User: The target is a calcium-binding protein from an unclassified Moorena.

Target sequence: MSRNDTIVGVNPSSNNPGINEIDSLTGGAGADTFVIGNSNNPYYVGGGGPAGLNDYALITDFQSGTDKIQLKQGINYTFGSNFIALDSASGQDIIAIVSPGYDQGDLIFV

Starting binder: LPPEFNKNGRAEVVRGNITLLLQIIKQGDKKYLVVVMIDNGKTTAIEFLKEGKKATLLSKVKNDFDRKAKELSIEVLREMGYEVREAQ

Modelled complex:
């Protein structure tokens, strides 16, 4: 299998990577890793709006069992069938929406 | 009046205690309809491929809560003038 992409929609060096961004991420063929956080920061956090919908990644072609989603370790998440959110005192903050869905075995915590 | 997307491609539809948040998301020449349902503090998302006024369901429906969101999303999108198709 030829191309296993690492797909990042944000500038990881910014103070709040992905804040106020809605990024559409497509991996295509191969075993791809969609980076929704790194060891320093979760991405797509802080833009606000209902359910946190002012910032998130839309993963358009996720292949469960083949592709991976990278998340920051040590954060409280809600793992819905088709979304990932951070829990906060003010409610859930969606950081990724995953089409057509994912399984928890697809997750990498760093 | 039927719900409408605003100039930023967003719409909000309230049905009793249920809120649907709809967004049009563009990637290249493709557009997606993202629908988030909030029902008594529970949240789920349903996604469609948008081709003009045609909407094709992309999400897998794994449970009754997602099915509720799908059915309401289809109803609302049809009210907004979409031809909605469920995947084969």

All structures and binding outcomes here come from computation, not from measurement.

What does the binder change V36W do?

Model: V36, on the binder's third strand, rests against the target's L53 and I94. The variant is predicted to bind worse than the start, which remains the current lead. No reliable pose emerges, but tryptophan is probably too large for this hydrophobic spot.

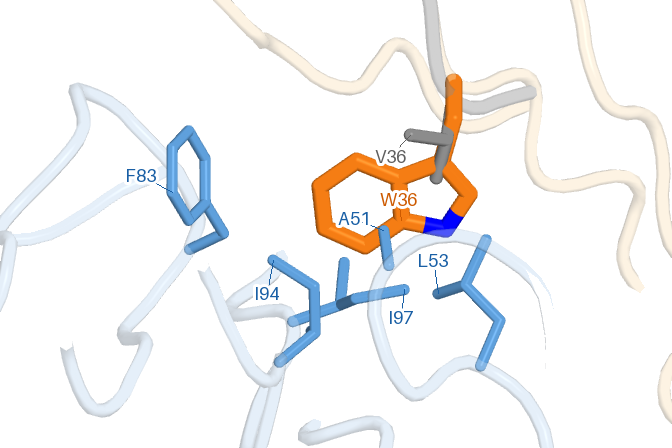
V36W near target A51, L53, F83, I94 and I97, with the old side chain gray, the new one orange and target residues blue. The close-ups each come from a single predicted structure, whose polar contacts are dashed; some don't hold up in repeat predictions, and the text doesn't count them.

User: What about R10S?

Model: R10, on the first strand, hydrogen-bonds to target N54 and the backbone of L53. With serine, the design is predicted to bind worse. Its placement is uncertain, though serine is likely too short to make those bonds.

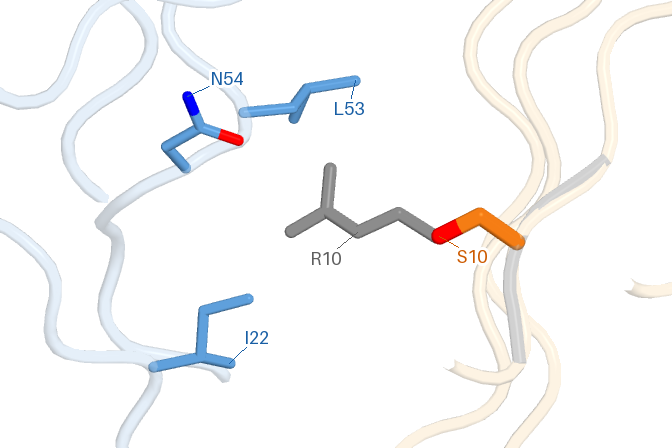
R10S laid onto the earlier design's pose, with target I22, L53 and N54.

User: And L58W?

Model: The binder's L58 lies in a loop and only grazes target S99 and P100. Predicted binding is about the same, so leucine stays. Tryptophan bonds to the target's T60 backbone, and binder K60 gains a backbone bond to target N82. However, binder I25 and T43 lose their respective contacts with target I22 and Q92, perhaps cancelling the gains.

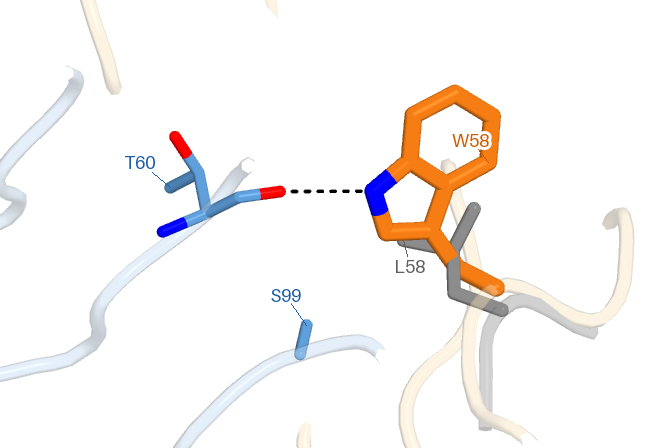
L58W beside target T60 and S99.

User: How does E47Y fare?

Model: E47, on the fourth strand, leans on target I97. This variant is predicted to bind worse. It has no dependable pose, so crowding by the ring is only a possible explanation.

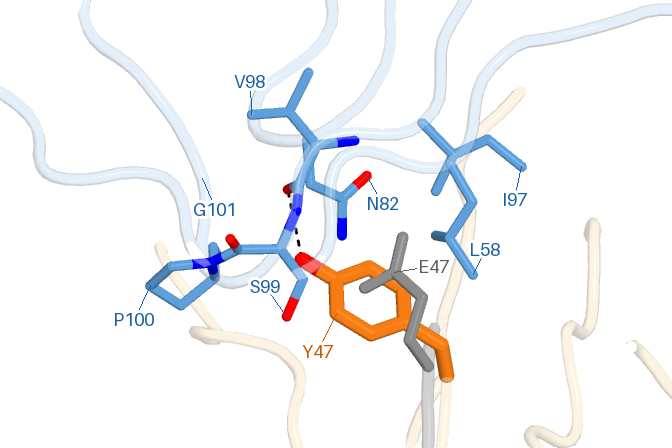
E47Y among target L58, N82, I97 and S99.

User: What happens with A45G+L58H?

Model: A45, on the fourth strand, touches target I97 and bonds through its backbone to target N82, while binder L58 skims target S99 and P100. The pair is predicted to bind worse, and its pose is unclear. Glycine may loosen the strand and remove useful packing, but neither change can be blamed individually.

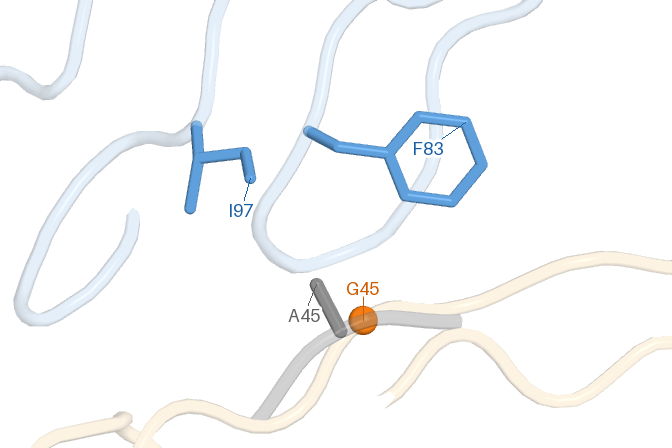
A45G with target F83 and I97.

User: What does T43L do?

Model: T43, also on the fourth strand, sits against target F83 and hydrogen-bonds to Q92. The design is predicted to bind far better and becomes the current lead. Leucine gives up the hydrogen bond but nestles among target A51, F83, Q92 and I94. It probably fills this largely hydrophobic pocket more completely than the small, polar threonine.

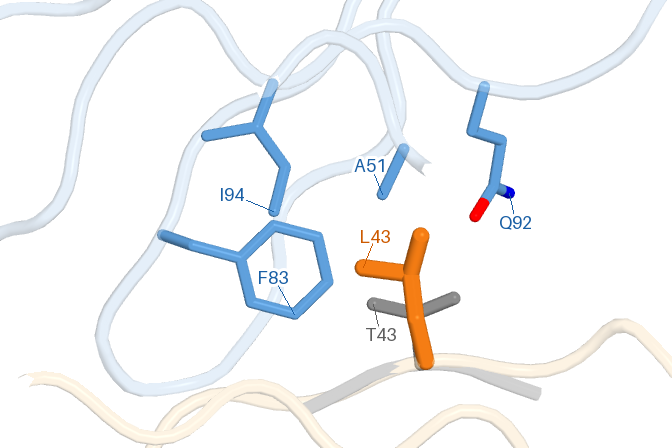
T43L among target A51, F83, Q92 and I94.

User: And A45Q?

Model: Binder A45 has its backbone bond to target N82 and its methyl group against I97. With glutamine, it is predicted to bind far worse than the current lead. Q45 keeps those contacts and adds another bond to target N82 and packing with F83, while binder V34 loses touch with target L58. The contacts don't readily explain so large a drop, though a longer side chain may wedge the surfaces apart.

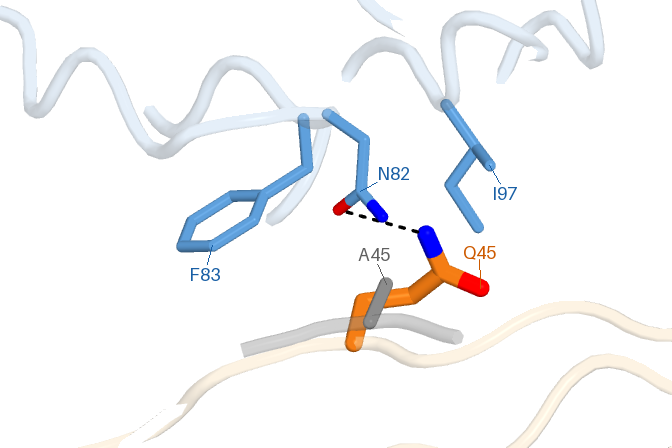
A45Q beside target N82, F83 and I97.

User: What about Q23R+N63Q?

Model: Q23, on the second strand, lies against target Y56 and hydrogen-bonds to both Y56 and the L53 backbone. The binder's loop residue N63 brushes target S81. Together the changes make predicted binding far worse. R23 only skims target P50, L53 and Y56, Q63 stays marginal, and binder R10 loses its bond to L53, although binder V34 reaches target I97. The broken hydrogen bonds are the likeliest cause, but this step doesn't separate the changes.

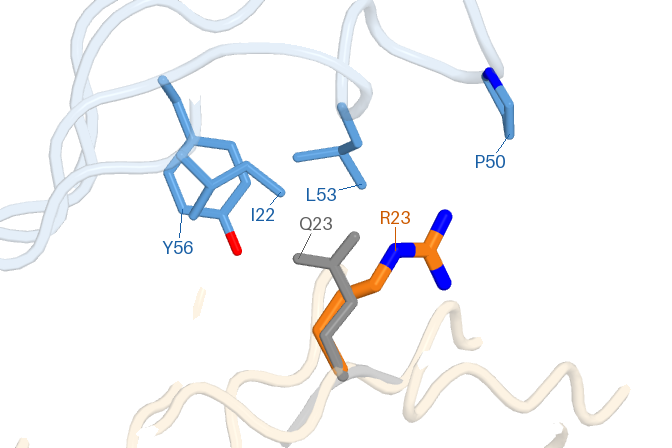
Q23R with target I22, P50, L53 and Y56.

User: How does R10Y+Q23A turn out?

Model: Both original residues bond to the target's L53 backbone, with R10 also bonding to target N54 and Q23 to target Y56. The variant is predicted to bind far worse. Y10 rests on target P50, A23 hardly reaches Y56, and binder K62 gains contact with target S81. That packing seemingly cannot replace the lost hydrogen bonds, though each change's share is unknown.

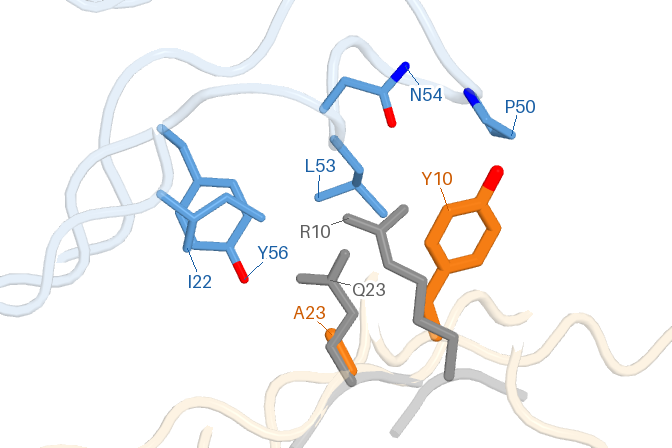
R10Y+Q23A near target I22, P50, L53, N54 and Y56.

User: And Q27Y+A45Y?

Model: Q27, on the second strand, touches target S24 and bonds to its backbone and to T26, while binder A45 meets target N82 and I97. This combination is predicted to bind worse. Y27 lies against target D23 and S24 without those bonds, and Y45 only grazes target N82 and F83. Contacts shift elsewhere too, with binder I25 and V34 leaving target L58 for Y56 and I97, respectively. Either ring, or both, may be nudging the binder out of position.

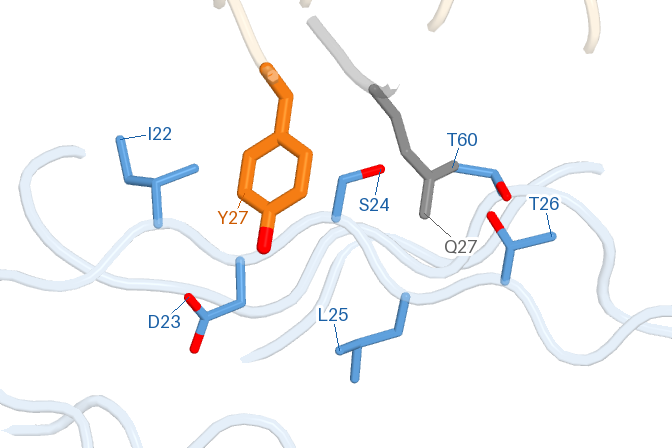
Q27Y beside target D23, S24, T26 and T60.

User: What does L43Q do?

Model: Binder L43 occupies the pocket of target A51, F83, Q92 and I94. Predicted binding is far worse with glutamine. It still touches F83 and I94 and hydrogen-bonds to Q92, but loses A51. Threonine also makes a Q92 bond, which suggests that nonpolar filling matters more here than polar pairing.

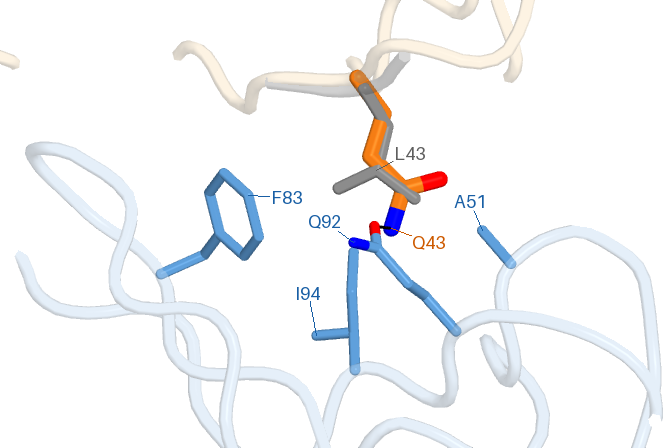
L43Q among target A51, F83, Q92 and I94.

User: What about K60L?

Model: K60, in a binder loop, rests on target P100, and their backbones share a hydrogen bond. The variant is predicted to bind about equally well, so the current lead stands. Leucine preserves both contacts, suggesting that lysine's charge contributes little.

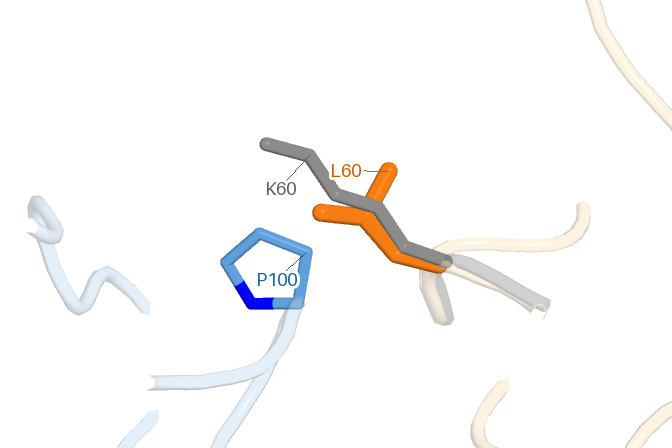
K60L next to target P100.

User: And Q23F?

Model: Binder Q23 bonds to the target's Y56 and L53 backbone. The phenylalanine version is predicted to bind far worse, with no trustworthy pose. Its ring cannot form those hydrogen bonds, and this single change supports the idea that losing Q23 also hurts the earlier pairs.

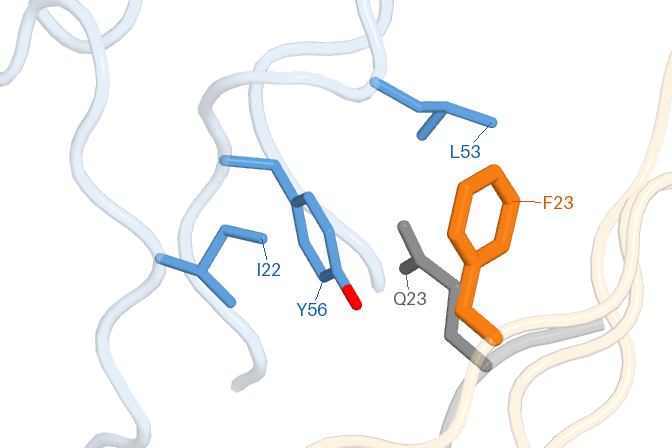
Q23F with target I22, L53 and Y56.

User: How does E47V fare?

Model: Binder E47 lies against target I97. With valine the design is predicted to bind better, so it becomes the current lead, carrying T43L as well. V47 touches target S99, and binder K26 gains a backbone bond to target S24. A compact, strand-favoring side chain may suit this partly hydrophobic surface better than charged glutamate or bulky tyrosine.

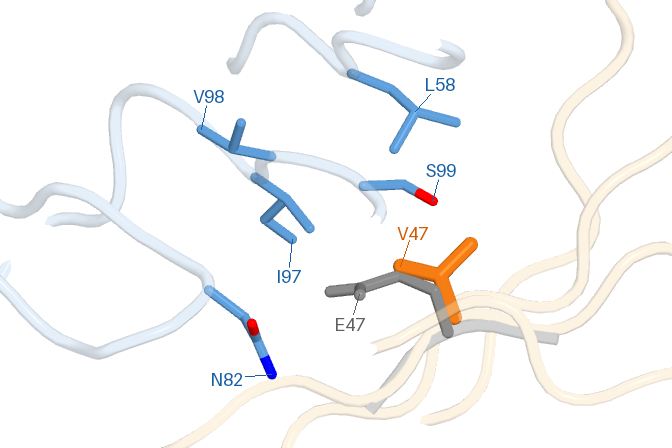
E47V near target L58, N82, I97, V98 and S99.

User: What happens with Q27D+T44A?

Model: In the current lead, Q27 touches target S24 and bonds to T26, while T44, on the fourth strand, brushes target F83. The pair is predicted to bind better, and both changes are kept. D27 and A44 make the same contacts as their predecessors, but binder A45 now packs against target N82 and F83. The strand may settle closer, although neither change can be credited alone.

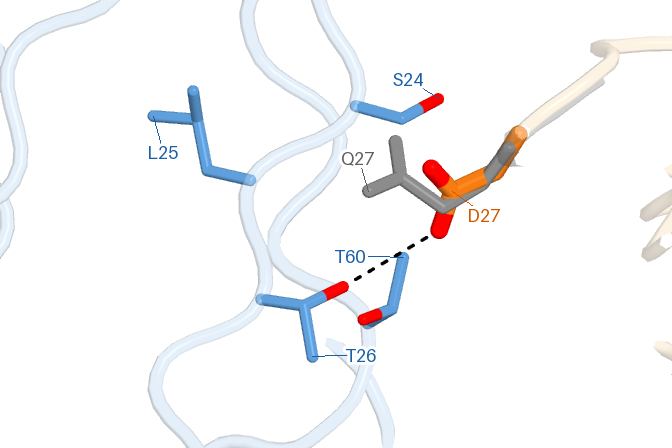
Q27D beside target S24, L25, T26 and T60.

User: And K60Q?

Model: Binder K60 now has backbone bonds to target N82 and P100, and still rests on P100. Predicted binding is essentially unchanged, so lysine stays. Glutamine keeps all these contacts, probably because they depend mostly on the backbone.

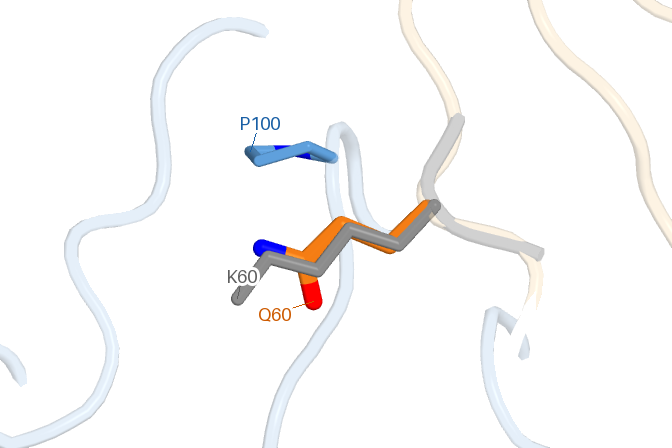
K60Q next to target P100.

User: Which design is best overall?

Model: The one carrying T43L+E47V+Q27D+T44A. It is predicted to bind far better than the start, with a confidently modelled interface.

Its sequence: LPPEFNKNGRAEVVRGNITLLLQIIKDGDKKYLVVVMIDNGKLAAIVFLKEGKKATLLSKVKNDFDRKAKELSIEVLREMGYEVREAQ

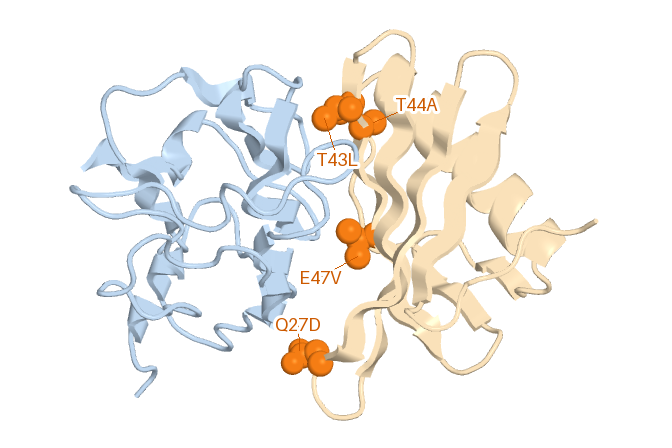
The whole final complex, with the target pale blue, the binder pale orange and side chains that differ from the start as orange spheres.

User: What does this target want from a binder?

Model: The predictions favor a strand surface with a well-fitted hydrophobic center and hydrogen bonds around it. At binder position 43 they favor leucine over polar threonine or glutamine, facing target A51, F83, Q92 and I94. Nearby they favor compact side chains: valine at 36 against target L53 and I94, alanine at 45 against N82 and F83, and valine at 47 against L58 and S99. Binder L21, I25, Y32 and V34 extend the packing, though no step tests them.

On the polar side, the predictions favor glutamine at 23 and arginine at 10, which share the target's L53 backbone and bond to Y56 and N54, respectively. Aspartate at 27, bonding to target T26, is favored together with alanine at 44. Binder K62 forms a modelled salt bridge with target D103, and binder N63 and D66 bond to target S81, while loop positions 58 and 60 tolerate the single changes tried.

The predictions argue against large side chains at 36, 45 and 47, polar ones at 43, and replacements that give up the hydrogen bonds of R10 or Q23.